The target, a PEP-CTERM sorting domain-containing protein from a Betaproteobacteria bacterium: MKMRVITRLACALALAGMGSVANAQTTGSIQDLGTLTIGDALPFSGYVAPGFATFGDVFDFSLPASGGSAYSVVNFPLDIPAGTFNVIFSSMALISVGPDGVRGGGDDVTLVSDTGQNAISLTFGPTSAPANMYLLVNGLADGTLGGLYSGAISVSPVPEPEVWAMMLIGAGLVGFRLRNRSKRIAANRFA

The starting design, a 64-residue minibinder: RRRRLRRLLEAMRIAMRSLESMEELAKRIPNPEVARELRAAIRRRKEKLRKAMEFIESLLEDED

Modelled complex:
């Protein structure tokens, strides 16, 4: 008698547990970066909440005529007392919204894409006319607090991958390298 | 050499704007203690970067 009751309670608890695990959703944010002009270097950032299987973040913007562009994202791993942030990218794509100027209307065209885990970069040649675009950043966050990443868009007549690499180092890695040099710089100032 | 230092300084200014963007995103974190700790960590990185920028600027001023 008592063993049958315990068995039924175990089944009910298992079913309740299974119900709470069923959600494998994608999260995502949308940010409008505005209209870019030749010579712009526009940083952006992402925050990915914990508890989702994947993320897909969208960054809307307009490119000028005759402007080439370079795009970069870099994971921003961080430990704070409350937990950790970490992102693992899967892909990044530059997408044209097409003539209707509206994302997702069925006329979207992927212009360039690439994969990567800790960083992804893209370049795109000059446009012949102003164009509405979005950047789609896909991945997951495995930090206990989710994930953070930094990015930048550089617009120039000739896209230069080295420029965006410098921006990513500045956004994520310059602080790490300068930390070691800052200790040496402080010592030199006492001379 | 002066050209390389000016390019580095420009990259540092872009990095500063990126950290400011991330500081704004920290406000969107629901847990206020997490948001406060993240903002504090970002501000510490901004301070280190600002000091490094001041050093690079001093190198440009000392060159005659």
């Amino acid at each position: 008698m008592k063993m049958r009751v315990i068995t039924r309670l175990a089944c009910a608890l298992a079913l309740a547990g299974m119900g709470s695990v069923a959600n494998a959703q994608t999260t995502g944010s949308i940010q409008d970066l505005g209209t870019l002009t030749i010579g712009d270097a526009l940083p952006f950032s992402g925050y990915v909440a914990p508890g989702f299987a994947t993320f897909g973040d969208v960054f809307d913007f307009s490119l000028p005529a005759s402007g080439g562009s370079a795009y970069s994202v870099v994971n921003f791993p961080l430990d704070i007392p409350a937990g950790t942030f970490n992102v693992i990218f899967s892909s990044m794509a530059l997408i044209s919204v097409g003539p209707d100027g509206v994302r997702g209307g069925g006329d979207d065209v992927t212009l360039v894409s690439d994969t990567g885990q800790n960083a992804i970069s893209l370049t795109f040649g000059p446009t012949s006319a102003p164009a509405n675009m979005y950047l789609l950043v896909n991945g997951l966050a495995d930090g206990t607090l989710g994930g953070l990443y930094s990015g930048a868009i550089s617009v120039s007549p000739v896209p230069e991958p080295e420029v965006w690499a410098m921006m990513l180092i500045g956004a994520g890695l310059v602080g790490f390298r300068l930390r070691n040099r800052s200790k040496r710089i402080a010592a030199n100032r006492f001379a | 050499r002066r050209r390389r230092l000016r390019r580095l300084l420009e990259a540092m200014r872009i990095a500063m704007r990126s950290l400011e963007s991330m500081e704004e995103l920290a406000k969107r974190i629901p847990n206020p203690e997490v948001a406060r700790e993240l903002r504090a960590a970002i501000r510490r990185r901004k301070e280190k970067l600002r000091k490094a920028m001041e050093f690079i600027e001093s190198l440009l001023e000392d060159e005659d």

The binder's first helix lies across target strand residues A41, P43, S45 and G46. Its second helix and the connecting loop meet a largely hydrophobic patch that includes target Y47, F76, L78, I80, F85 and L148. All structures and binding changes here are computed, not measured. Each mutant is built on the baseline, the best design so far.

Is binding likely to be reinforced by swapping R to H at position 7, E to D at 37 and L to A at 38? Binder R7 has no steady partner, E37 touches target I80 and P81 and hydrogen-bonds to the A82 backbone, and L38 meets target F85 and L148.

Yes, it is predicted to be reinforced, and this mutant becomes the baseline. In a shifted pose, H7 reaches target M166, while D37 keeps target I80 and A38 keeps target F85. Shorter side chains may let the second helix settle closer, though no swap is isolated.

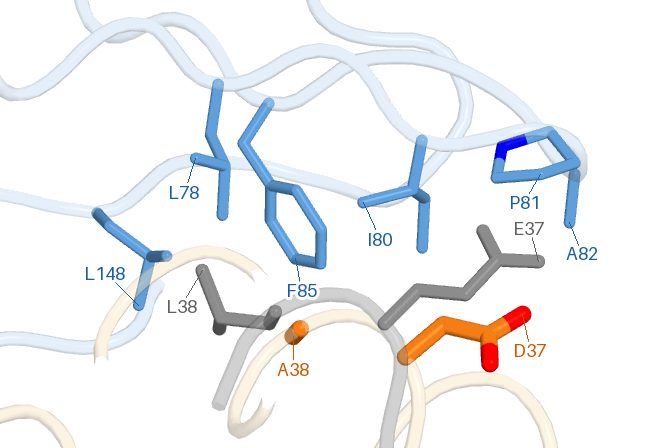
L to A at 38 and E to D at 37, old side chains gray and new orange, with target I80, F85 and L148 in blue. Dashes in these pictures mark polar contacts in a single prediction; the description keeps to bonds found in a majority of the models.

How is affinity affected by L to M at position 25, A to K at 38 and L to I at 59? L25 rests on target S45, G46 and Y47, A38 touches target F85, and L59 has no partner.

Predicted affinity falls sharply, and no reliable pose emerges. A lysine charge in the hydrophobic patch is a plausible cause.

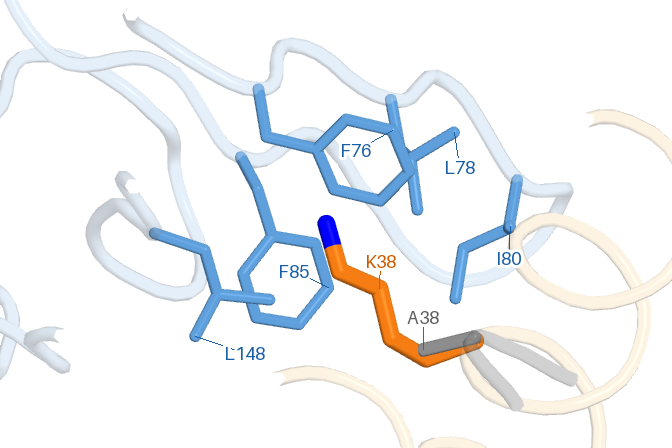
A to K at 38, with target L78, F85 and L148.

Does a mutant with I to L at position 29, A to E at 41 and R to H at 45 outperform the baseline? I29 touches target Y47 and F85, binder A41 meets target L78, and R45 contacts target F76 and hydrogen-bonds to the P77 backbone.

No, it is predicted to underperform. The new residues keep that packing and H45 adds target F176, but the hydrogen bond goes, and the shifted binder loses the contacts of A11 and A15 with target M166 and G170. Glutamate may be a poor neighbor for the nonpolar target L78.

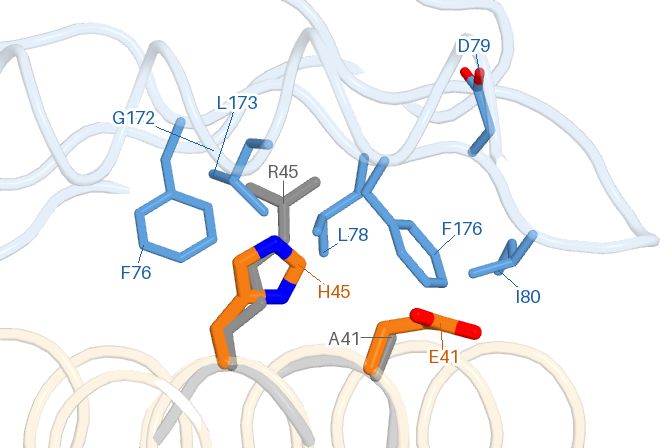
R to H at 45 and A to E at 41, with the old binder laid onto the new pose, near target F76, L78 and F176.

Are H to V at position 7, M to G at 12 and A to L at 38 likely to strengthen the interaction? H7 touches target M166, M12 has no steady contact, and A38 meets target F85.

No, the modelled interaction is greatly undermined. V7 only grazes target V163, and although L38 regains target L148, binder M22 loses target Y149. Glycine may also destabilize the first helix, even from outside the interface.

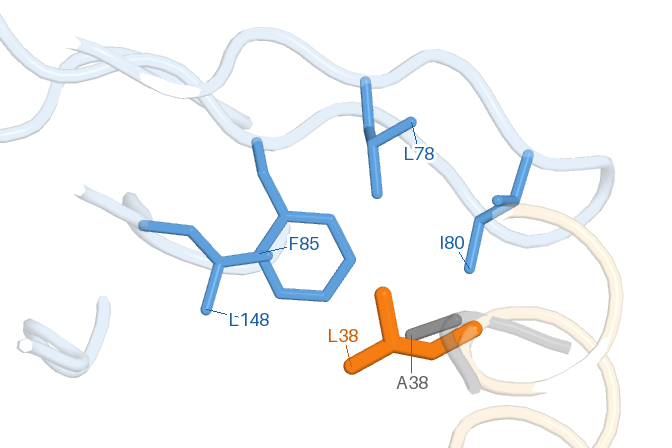
A to L at 38, with target F85 and L148.

What happens to affinity with R to W at position 1, S to D at 21 and A to R at 41? R1 has no partner, S21 hydrogen-bonds to target S45, and binder A41 sits against target L78.

Computed affinity drops steeply, leaving no trustworthy pose. Arginine may crowd target L78, or aspartate may bury a charge against the strand.

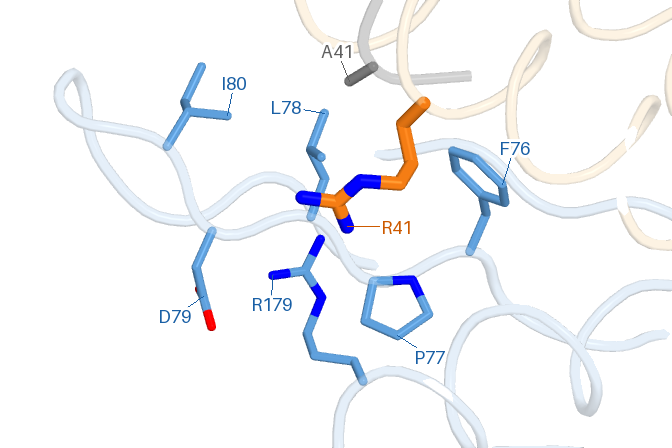
A to R at 41, with target F76, L78 and I80.

Is it correct that R to Y at position 1, K to Y at 48 and A to L at 52 improve on the baseline? Of the old residues, only K48 has a steady partner, target R177.

No, this mutant is expected to bind less well. Y48 lies against target V174 and L178, binder R45 gains target G175, and Y1 and L52 make no lasting contact. These contacts do not explain the loss.

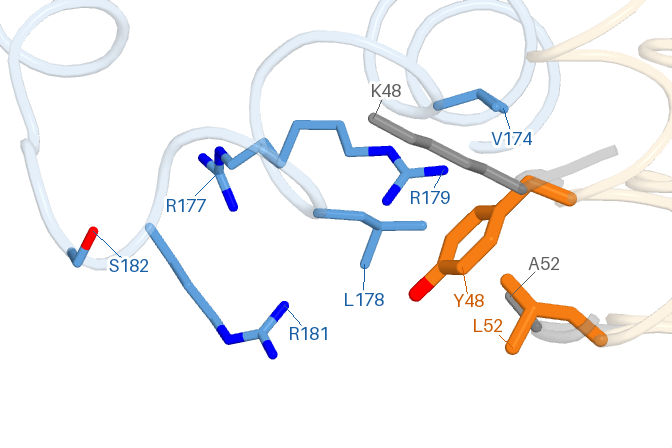
K to Y at 48 and A to L at 52, with target V174, R177 and L178.

Is binding likely to be reinforced by A to M at position 38, R to W at 45 and K to W at 48? A38 touches target F85, R45 meets target F76 and the P77 backbone, and K48 meets target R177.

No, it is predicted to be severely weakened. M38 trades target F85 for L148, W45 touches target F76 and L173, and W48 finds no partner. Binder S21 gains a backbone hydrogen bond with target S45, but A11 and A15 lose the target helix. The added bulk may force a poorer pose.

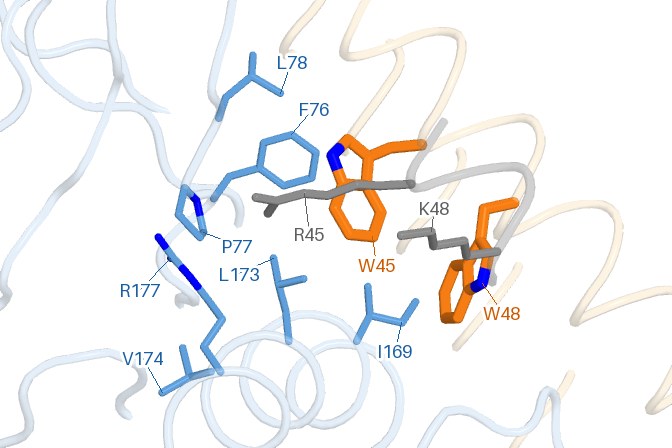
R to W at 45 and K to W at 48, with target F76, L173 and R177.

What effect do L to V at position 25 and R to H at 45 have on affinity? L25 covers target S45, G46 and Y47, while R45 engages target F76 and the P77 backbone.

No discernible effect is predicted. V25 and H45 keep the packing, without the hydrogen bond. As the pose shifts, binder A11 moves from target M166 to M167 and A15 leaves target G170. Tolerance of H45 here suggests that the earlier H45 mutant suffered from its other swaps.

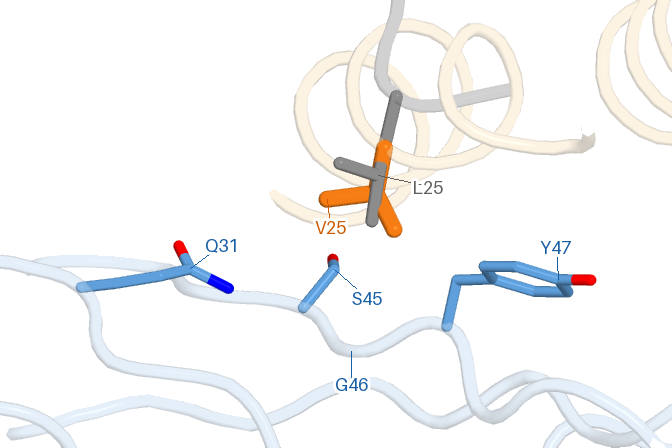
L to V at 25, with target S45, G46 and Y47.

Does a mutant with R to S at position 4, F to Q at 55 and L to V at 59 outperform the baseline? None of these residues steadily touches the target.

No, its predicted performance is on par. The replacements also lack partners, which probably explains their small influence, although A11 again slides to target M167 and A15 leaves target G170.

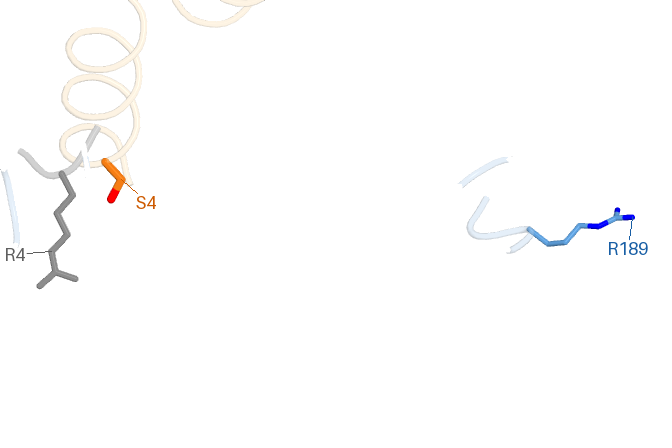
R to S at 4, with target R189.

Are I to V at position 14, L to V at 19 and M to I at 22 likely to reinforce the interaction? I14 touches target A41, L19 meets target F76, and M22 nestles among target S45, F76, L148, Y149 and S150.

No, the modelled interaction stays about as strong. V14 only brushes target A41, V19 keeps target F76, and I22 keeps target F76, L148 and S150. The shifted pose brings binder I42 onto target L78 and K48 near the like-charged target R179. Remaining hydrophobic may be enough here.

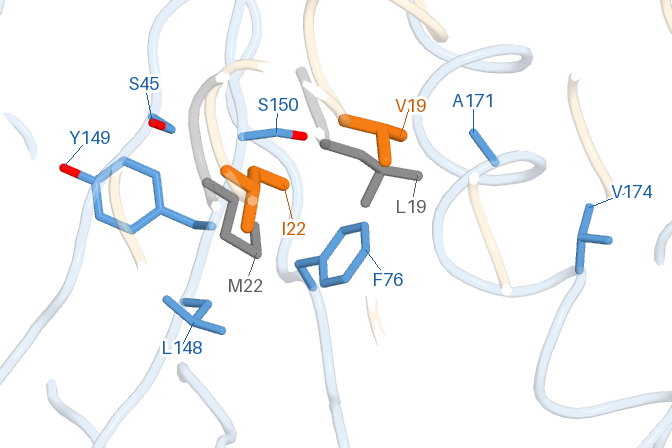
M to I at 22 and L to V at 19, with target F76, L148 and S150.

How does affinity respond to L to V at position 25, I to E at 56 and L to I at 59? Only L25 has steady contacts, with target S45, G46 and Y47.

Computed affinity is essentially unchanged. Despite a pose shift, V25 keeps those partners, while E56 and I59 have none. Again, a smaller, branched side chain seems sufficient at 25.

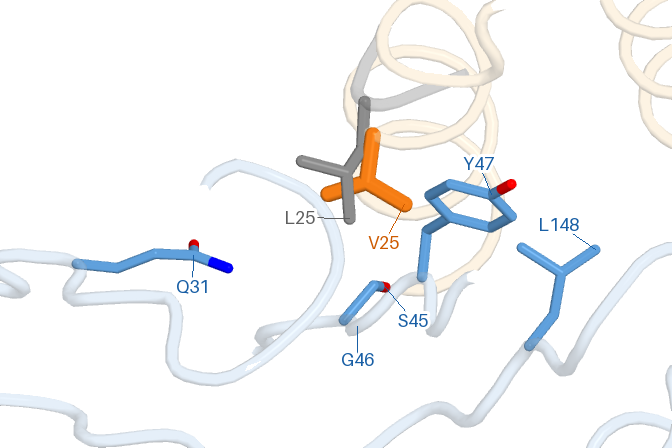
L to V at 25, with target Q31, S45, G46 and Y47.

Is it correct that R to K at position 17, M to L at 22 and L to T at 25 beat the baseline? R17 hydrogen-bonds to the target A41 backbone, M22 sits among target S45, F76 and L148 through S150, and L25 covers target S45 through Y47.

Yes, this mutant is predicted to outperform it and becomes the baseline. In a shifted pose, T25 keeps the packing and hydrogen-bonds to target S45, with which binder S21 gains a backbone hydrogen bond. L22 holds target S45, F76 and L148, K17 only skims target P43, and R45 releases target P77. Threonine resembles the tolerated valine but carries a hydroxyl, a plausible though unisolated source of the gain.

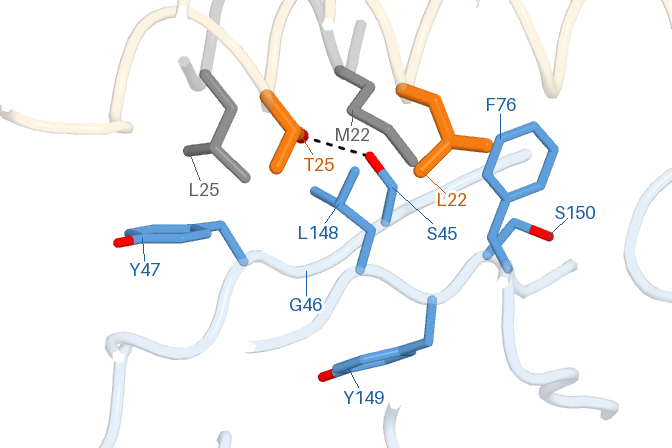
M to L at 22 and L to T at 25, with target S45, Y47, F76 and L148.

Is binding likely to be reinforced by S to Q at position 18 and R to D at 45? S18 makes only glancing contact with target P43 and S150, and R45 leans on target F76.

Yes, stronger binding is predicted, and both swaps join the baseline. As the pose shifts, Q18 hydrogen-bonds to the target G151 backbone and fits against G151, A152 and A171. K17 settles onto target P43, while D45 just brushes target F76 and L178. Glutamine's longer reach probably helps, though the swaps are not tested separately.

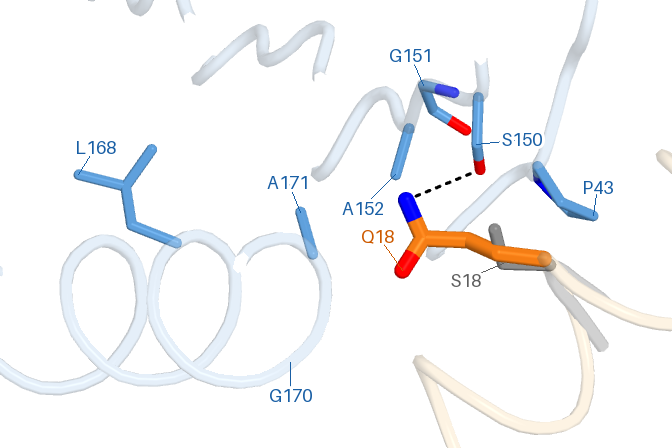
S to Q at 18, with target G151, A152 and A171.

What do L to F at position 19, L to H at 22 and I to V at 42 do to affinity? All three old residues touch target F76, with L19 also meeting target V174 and L22 meeting target S45 and S150.

Predicted affinity decreases greatly. Those contacts persist, and H22 adds target Y149 and a hydrogen bond to S150. However, Q18 trades its packing against target G151 and A152 for P43, which S21 loses. Burying polar histidine may cost more than its bond repays, and phenylalanine may displace neighboring Q18.

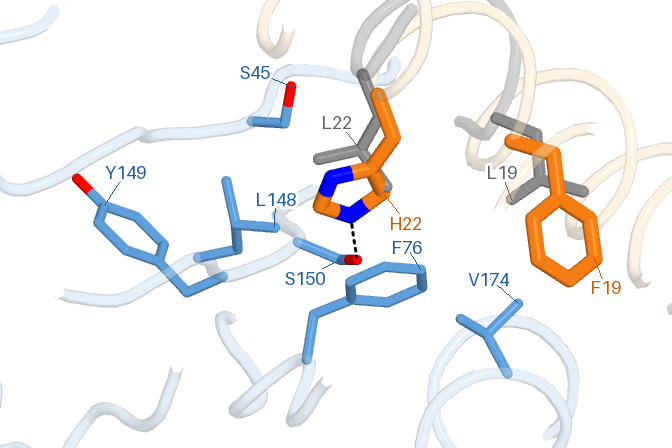
L to H at 22 and L to F at 19, with target F76, S150 and V174.

Does a mutant with L to Y at position 22, R to K at 28 and V to I at 34 outperform the baseline? L22 contacts target S45, F76 and S150, R28 grazes the target around Q31 and Y47, and V34 meets target F85 and L145.

No, it is predicted to fall far short, with no dependable pose. Tyrosine is the least conservative swap and may be too large for the space at 22.

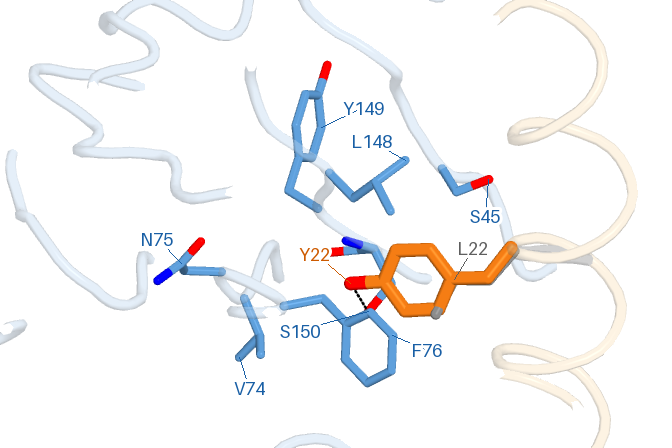
L to Y at 22, with target S45, F76 and S150.

The best design carries H7, K17, Q18, L22, T25, D37, A38 and D45, and is predicted to bind far better than the start: RRRRLRHLLEAMRIAMKQLESLEETAKRIPNPEVARDARAAIRRDKEKLRKAMEFIESLLEDED

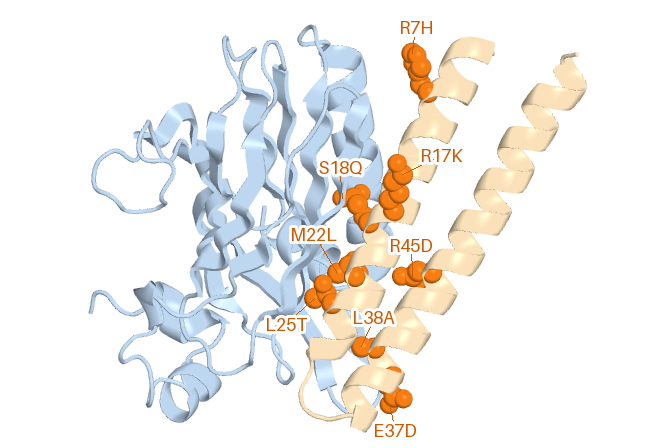
The whole final complex, with the target pale blue, the binder pale orange and side chains that differ from the start as orange spheres.

The predictions favor a first helix that offers hydrogen bonds to the target's strands, with glutamine at 18 reaching target G151, and serine at 21 and threonine at 25 meeting target S45. Beside these, they favor medium aliphatic side chains at 19 and 22 against target F76, with H7 and A11 against target M166.

On the hydrophobic patch, they favor binder I29 and V34 around target F85, I42 against target F76, and alanines at 38 and 41 facing target F85 and L78. Bulky or charged residues at 38 and 41, rings at 22 and glycine within the first helix appear only in losing mutants, so they are best avoided, although each comes with other swaps. Swaps at 4, 55 and 56, which lack steady target contacts, bring no predicted gain.